The target is a bacterial aspartate carbamoyltransferase.

Target sequence: MGSQVMPFDLNKTQHIFQMTDNGGIQLVVVKDSKDTDQISLIRQHLQHEAIRFQSGDFSDPTSLHGTSMPGISELSKGAANIRIEYSELPDGAQIAFMTDDIHLITAIHRWFGAQLSDHGSDATYR

Starting minibinder: RRELTEREARRGSRRKARQVKRRVRELAKAGKISERMKQPLREHADQIANDKSATPDEIVKQWEQQKAVLRVVVAPIPGLGRFKAFVERAADLV

Structure prediction before any mutation:
């Protein structure tokens, strides 16, 4: 029996992908605010992901091919033109993606739409 | 079920793009999305309609992806961190 590859438990968390007119915001929060272990895992993971995104690495290392998500090619090429900001939330964390480049905004929206499809059972309701 | 020809798929794709753009305009007029959100949604539809290298199967998948984007498009502006389960309702319009 191996440990779960995901750093936090998808059954105990909510993933919110909000599209905005200048990009998007990804939020991950626990369902039970007393689950401080999951909160800590969420914060570590998103903090690490924000660094990867800023370097242009939007790949999902757990994906079968690591290259199938819509928008990733554009985001990887244009990451320097995206402001990516990690923030803590009371029950988790968020990453904000902000840009004035319409093609990158559209790529963020395409990428978020695909993530909601992949997270349908465990993803946020928003 | 039959295979779509390249011409049929591209013609349907251009028609779908017009439908989506009209719907996006109606959503903005009704206050369901912000006026500034119209532009990236129209850009997405244009990208699909103008992709001359896409196969018929890729066109179908691209419009499914566009539908998923529309399902999540409802946001108060600004106030970005307090959203709950509102975006699924907007996607039912496509």
């Amino acid at each position: 029996m191996g440990s779960q590859v995901m750093p936090f438990d998808l059954n105990k968390t909510q993933h919110i992908f909000q599209m905005t007119d200048n990009g998007g915001i990804q939020l991950v929060v626990v369902k039970d605010s007393k689950d401080t272990d999951q909160i800590s895992l969420i914060r570590q993971h998103l903090q690490h992901e924000a660094i990867r995104f800023q370097s242009g690495d939007f790949s999902d290392p757990t994906s079968l091919h690591g290259t199938s998500m819509p928008g990733i090619s554009e985001l990887s090429k244009g990451a320097a033109n995206i402001r990516i900001e990690y923030s803590e939330l009371p029950d988790g964390a968020q990453i904000a993606f902000m840009t004035d480049d319409i093609h990158l905004i559209t790529a963020i929206h395409r990428w978020f739409g695909a993530q909601l499809s992949d997270h349908g059972s465990d993803a946020t309701y928003r | 079920r039959r295979e779509l020809t390249e011409r049929e798929a591209r013609r349907g794709s251009r028609r779908k793009a017009r439908q989506v753009k009209r719907r996006v305009r109606e959503l903005a007029k009704a206050g369901k999305i912000s006026e500034r959100m119209k532009q990236p949604l129209r850009e997405h539809a244009d990208q699909i309609a103008n992709d001359k290298s896409a196969t018929p199967d890729e066109i179908v998948k691209q419009w499914e992806q566009q539908k998923a984007v529309l399902r999540v498009v409802v946001a108060p502006i600004p106030g970005l961190g307090r959203f709950k389960a509102f975006v699924e309702r907007a996607a039912d319009l496509v």

All structures and binding effects described here were computed, and none was measured.

## Mutant 1: H44W+L80Y

H44W+L80Y was probably a far worse binder than the starting design, which served as the first reference. In that design, binder His44 in helix 2 rested against Thr106 and Arg110 on a target helix, while binder Leu80, in a loop, only grazed target Leu27. The mutant could not be placed reliably on the target. The large tryptophan ring may have crowded that helix, but its effect could not be separated from the tyrosine's.

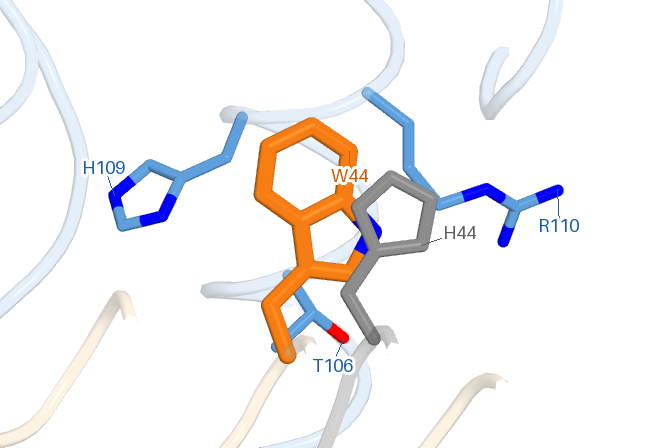
H44W beside target Thr106, His109 and Arg110, with the old side chain in gray, the new one in orange and target residues in blue. Throughout, dashed lines are the polar contacts of just the one model drawn; the text follows the consensus of the predictions, so the two can differ.

## Mutant 2: Q65D+F86Y

For predicted binding, Q65D+F86Y was strongly detrimental. Binder Gln65 in helix 3 had lain against Pro70 in a target loop, whereas binder Phe86 in helix 4 had made no lasting contact. No dependable bound structure emerged. Aspartate is shorter than glutamine and negatively charged, so it may have fitted poorly beside a nonpolar proline ring, although F86Y could also have contributed.

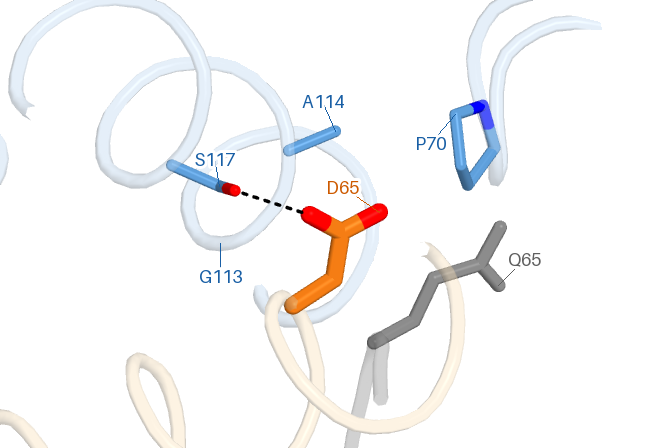
Q65D with target Pro70, Gly113, Ala114 and Ser117.

## Mutant 3: M37I+Q39S

With M37I+Q39S, the binder was predicted to hold the target far more loosely. Its Met37 had reached from helix 2 to target Thr20, Asp21 and His109, and its Gln39 had brushed target Ile102. The mutant's position on the target was uncertain. A branched isoleucine may have lacked the reach of flexible methionine, and serine offered little surface to Ile102. Either could have mattered.

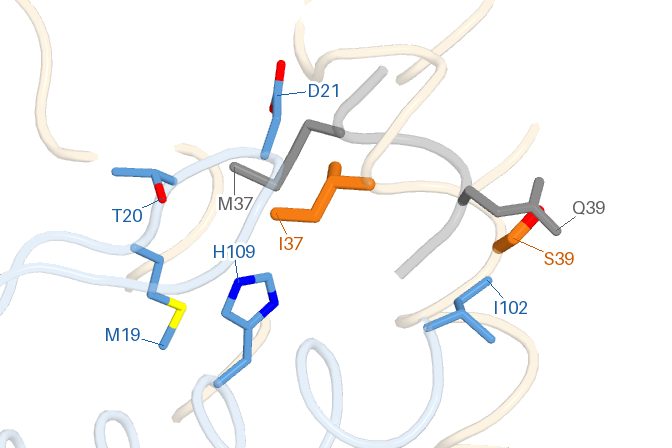
M37I+Q39S with target Met19, Thr20, Asp21, Ile102 and His109.

## Mutant 4: P40W+L80M

When P40W+L80M was applied, predicted binding went down. Binder Pro40 in helix 2 had nestled against target Ile102, Ile105 and His109, while binder Leu80 had been peripheral. A site occupied by compact proline may have had no room for tryptophan. With paired substitutions and no trustworthy model of the complex, that remained an inference.

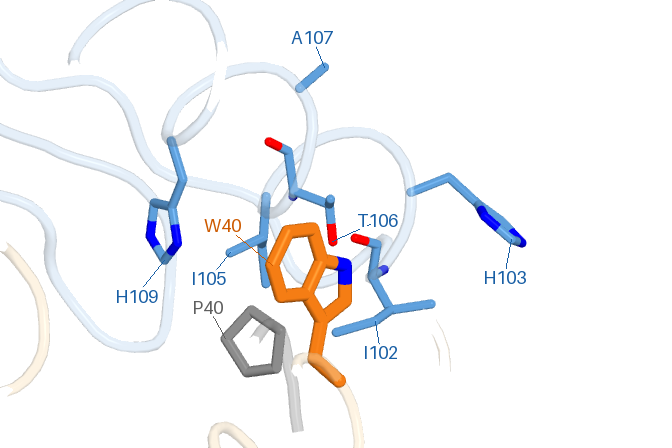
P40W laid onto the reference pose, near target Ile102, Ile105, Thr106 and His109.

## Mutant 5: E43D+A68Y

E43D+A68Y was computed to be a much poorer binder. Binder Glu43 had hydrogen-bonded to target His103 and leaned on Ile102 and Thr106, and binder Ala68 in helix 3 had skimmed target Gly113 and Ser117. The mutant had no clear bound arrangement. Aspartate kept the charge but may have fallen short of His103, or tyrosine may have collided with the target helix.

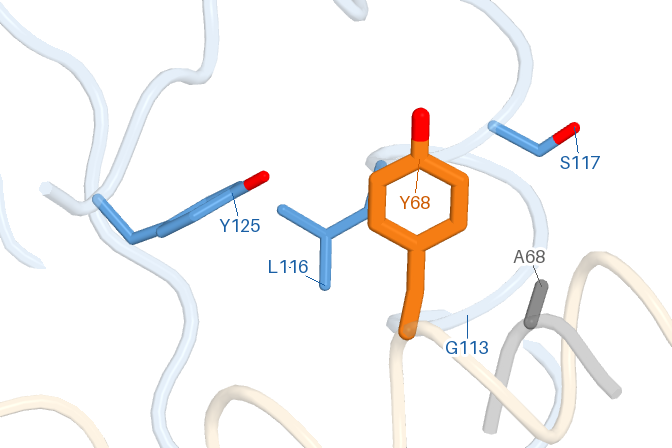
A68Y with target Gly113, Leu116, Ser117 and Tyr125.

## Mutant 6: Q65D+V74K

Q65D+V74K was highly detrimental to modelled binding, and no reliable complex was obtained. Binder Val74 in helix 3 had lacked a regular partner on the target, unlike Gln65 with its contact to target Pro70. Q65D had now fared badly alongside different substitutions, which cast suspicion on the aspartate without isolating it.

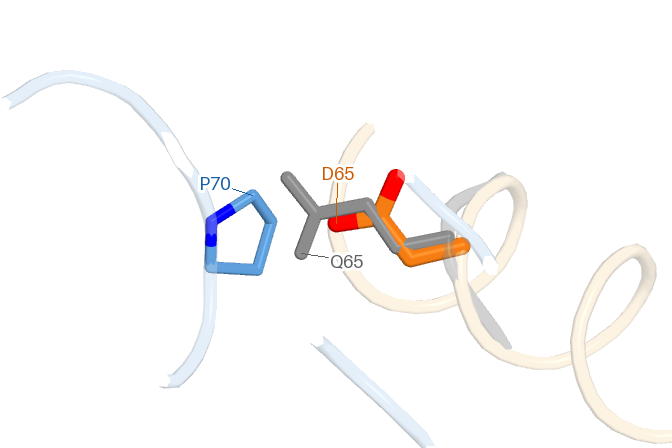
Q65D laid onto the reference pose, beside target Pro70.

## Mutant 7: H44Q

Carrying H44Q alone, the binder was expected to bind far more loosely, and its placement on the target was unresolved. Here the loss belonged to a single substitution. Glutamine retains hydrogen-bonding groups but lacks histidine's flat ring, which suggested that the starting design relied on that ring's fit against target Thr106 and Arg110.

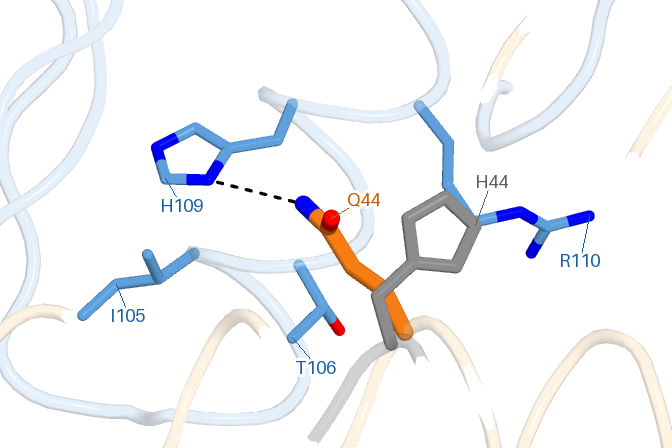
H44Q with target Ile105, Thr106, His109 and Arg110.

## Mutant 8: M37V+A85L

With M37V+A85L applied, computed binding fell sharply, leaving no credible bound structure. Binder Ala85 in helix 4 had made no persistent contact, so position 37 was the likelier, though unproven, cause. Valine, like isoleucine, branches next to the backbone and may have failed to span the gap between the target's Thr20–Asp21 loop and His109.

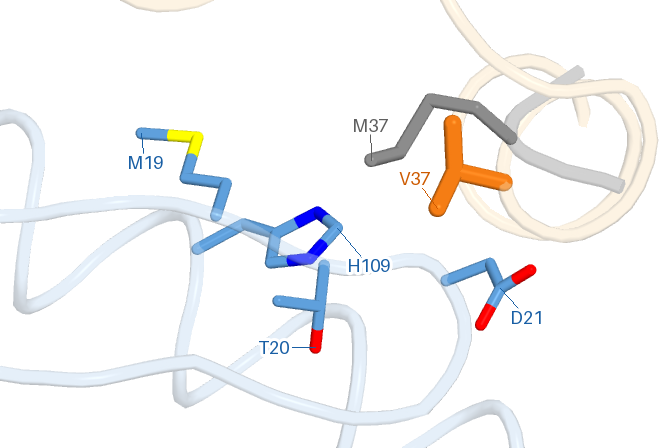
M37V laid onto the reference pose, with target Met19, Thr20, Asp21 and His109.

## Mutant 9: Q39V+A75S

Q39V+A75S was predicted to be a far better binder and became the reference. Where binder Gln39 had only brushed target Ile102, Val39 packed against it, plausibly because both side chains are hydrophobic. Position 75 in helix 3 had no stable contact as alanine or serine. The binder also shifted, bringing its Phe83 onto target Ile16. Valine offered the most direct explanation, but neither substitution was tested alone.

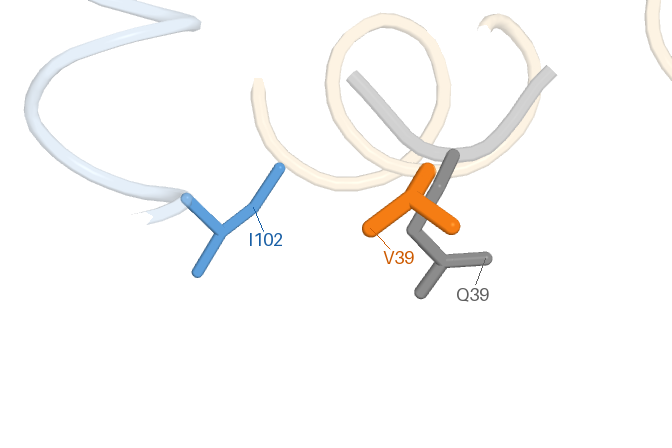
Q39V beside target Ile102.

## Mutant 10: H44R+L93T

For predicted binding, H44R+L93T was severely detrimental. Binder Arg44 still touched target Arg110, but it lost Thr106 and put positive charges close together, a likely source of repulsion. Binder loop position 93 had no regular contact before or after. As the binder moved, its Gln65 gained contact with target Pro70, but its Val39 left Ile102, and its Glu43 lost both the hydrogen bond to His103 and the packing against Thr106.

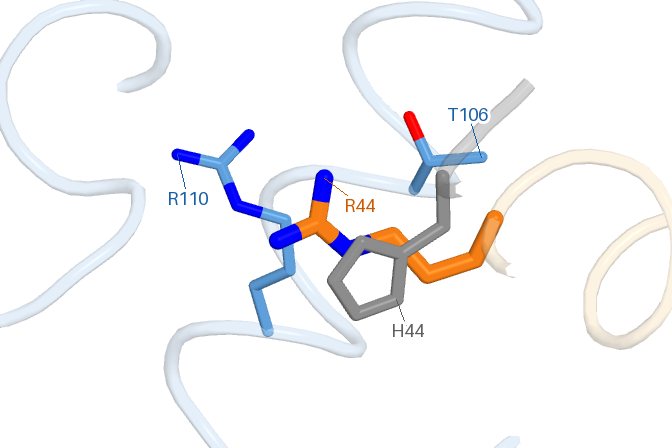
H44R with target Thr106 and Arg110.

## Mutant 11: P40S+H44Q

With P40S+H44Q, the binder was modelled to bind more tightly, and both substitutions were carried forward. Binder Ser40 traded proline's packing against target Ile102, Ile105 and His109 for a hydrogen bond to His109, while binder Gln44 kept Arg110 but not Thr106. In the shifted complex, binder Met37 moved from target Thr20 and Asp21 to Met19, binder Val72 gained Leu116, and binder Val69 lost His109.

H44Q alone had been very harmful in the starting design, so context evidently mattered. Removing proline, which interrupts a helix's backbone hydrogen bonds, may have let helix 2 settle in a way that accommodated glutamine. The inherited Q39V+A75S could also have helped.

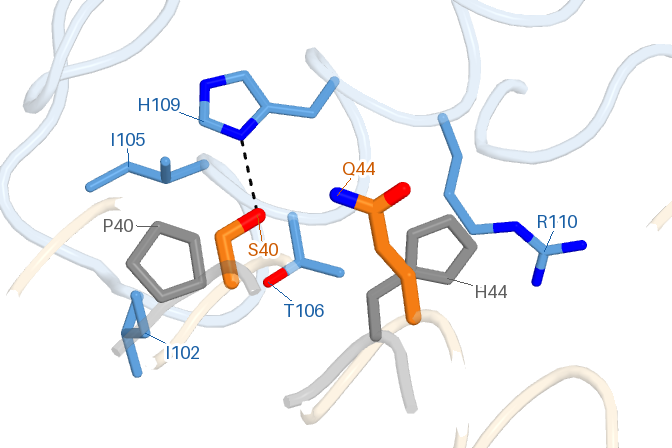
P40S+H44Q with target Ile102, Ile105, Thr106, His109 and Arg110.

## Mutant 12: Q44D+I48V

When Q44D+I48V was introduced, predicted binding dropped steeply. Yet binder Asp44 formed a salt bridge with target Arg110 and touched Thr106, to which binder Ser40 also gained a hydrogen bond. Against that, shortening binder Ile48 removed a glancing contact with Arg110, and binder Gln65 left target Ser117 as the complex shifted. These contacts did not explain so large a drop, though removing water from a charged group can cost more than a salt bridge repays.

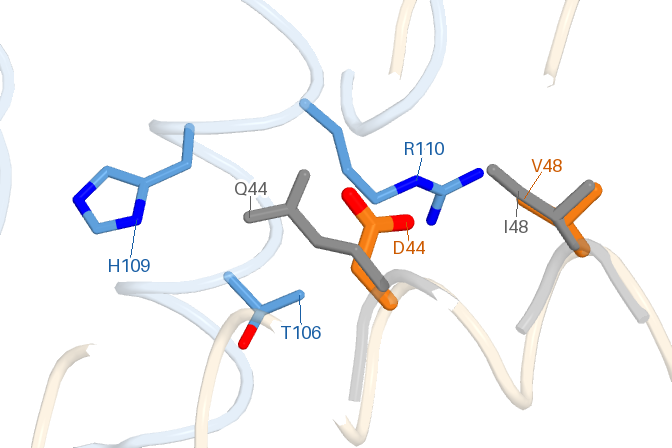
Q44D+I48V with target Thr106, His109 and Arg110.

## Mutant 13: E43Q+V72L

E43Q+V72L was probably a worse binder than the reference. Binder Glu43 had hydrogen-bonded to target His103 and Thr106 and packed against the latter, whereas Gln43 kept only the bond to Thr106. Binder Leu72 retained target Leu116 and added Met19, and a shift brought binder Arg36 against target Ile105. Losing the carboxylate's bond to His103 may have outweighed the added packing, or the larger leucine may have displaced the binder.

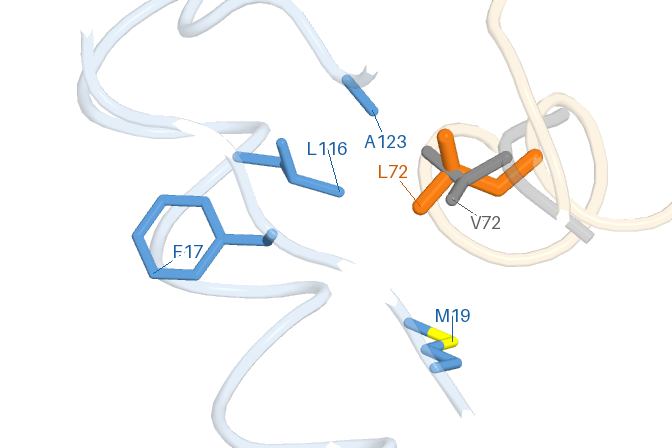
V72L with target Phe17, Met19, Leu116 and Ala123.

## Mutant 14: P76D

P76D was beneficial for computed binding, and this mutant became the reference. Neither proline nor aspartate at this binder loop position made a lasting target contact. The binder shifted, its Met37 leaving target Met19 and its Val72 leaving Leu116, so the contacts did not account for the gain. A freer loop, or an added negative charge on a very basic binder, may have acted indirectly.

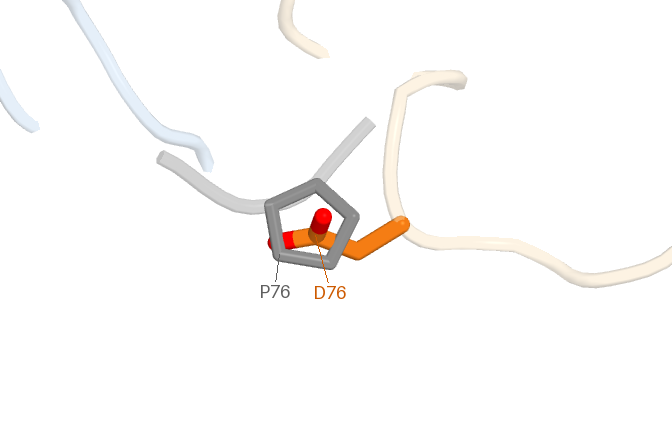
P76D, with no target residue close enough to be drawn.

## Mutant 15: V39E+R71K

With V39E+R71K, the binder was predicted to bind much like the reference, which was retained. Binder Glu39 lay against target Ile102 as valine had, presumably through the nonpolar part of its side chain, so a strictly hydrophobic residue seemed unnecessary here. R71K in helix 3 preserved a positive charge at a position with no consistent target contact.

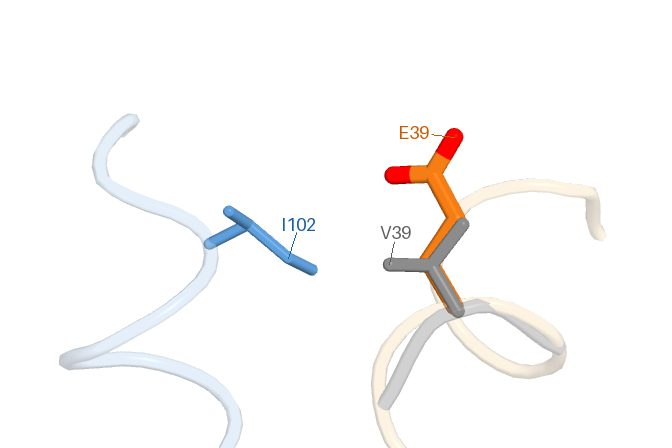
V39E beside target Ile102.

## Mutant 16: I77L+A90L

When I77L+A90L was applied, expected binding stayed about flat, and the pair was not kept. Both positions lay in binder loops and had no sustained target contact before or after, which probably explained their tolerance. Binder Ser34 gained a hydrogen bond to target Tyr125 without an evident benefit.

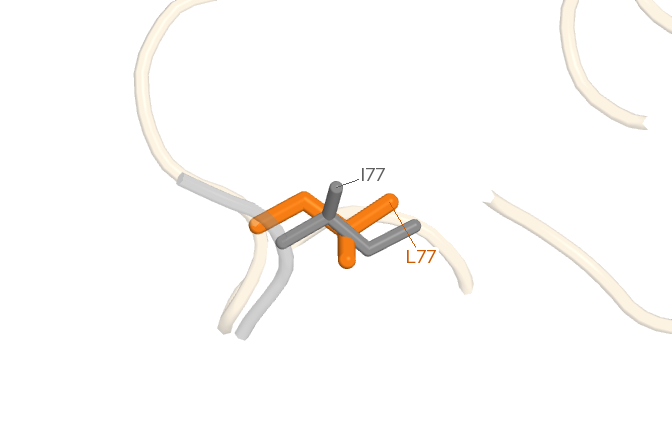
I77L, with no target residue near enough to be shown.

## The best design and what the predictions favored

The best design was mutant 14, which carried Q39V+P40S+H44Q+A75S+P76D. It was predicted to bind far better than the start, with a confidently modelled interface.

Final sequence: RRELTEREARRGSRRKARQVKRRVRELAKAGKISERMKVSLREQADQIANDKSATPDEIVKQWEQQKAVLRVVVSDIPGLGRFKAFVERAADLV

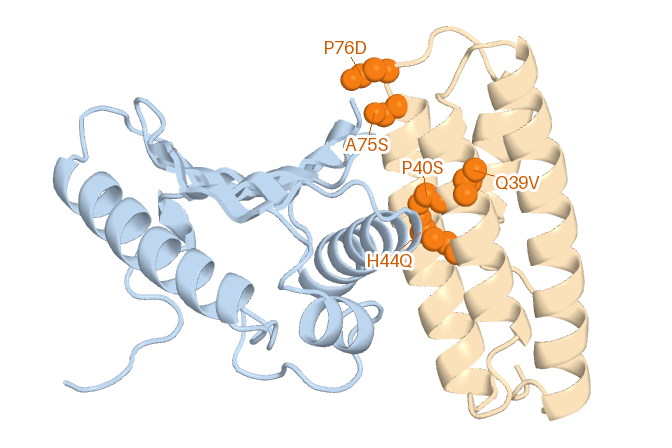
The whole final complex, with the target in pale blue, the binder in pale orange and side chains that differ from the start as orange spheres.

The predictions favored a binder whose helix 2 followed the target helix from Ile102 to Arg110. Binder position 39 suited a side chain able to pack against Ile102, whether valine or glutamate. A small hydrogen-bonding serine at 40 met target His109, glutamate at 43 bonded to His103 and Thr106, and neutral glutamines at 44 and 47 engaged Arg110, with Gln44 favored only in designs that also carried Ser40. Nearby, the binder's long, flexible Met37 lay against target His109, its Ser34 and Arg36 met Asp21, and Arg36 also formed a salt bridge with Asp100.

Helix 3 supplied the rest of the interface. Its neutral Gln65 touched target Pro70, Ala114 and Ser117 and hydrogen-bonded to Asp118. Small nonpolar side chains completed the fit, with binder Ala68 against target Ser117, Val69 against Met19, and Val72 against Met19, Thr124 and Tyr125. Away from the interface, aspartate was preferred to proline at binder position 76.

The predictions disfavored branched residues at binder position 37, bulky aromatics at 40, 44 or 68, a shortened or uncharged side chain at 43, either charge at 44, and aspartate at 65. These warnings all came from paired substitutions, so each marks a likely liability whose individual cost was not established.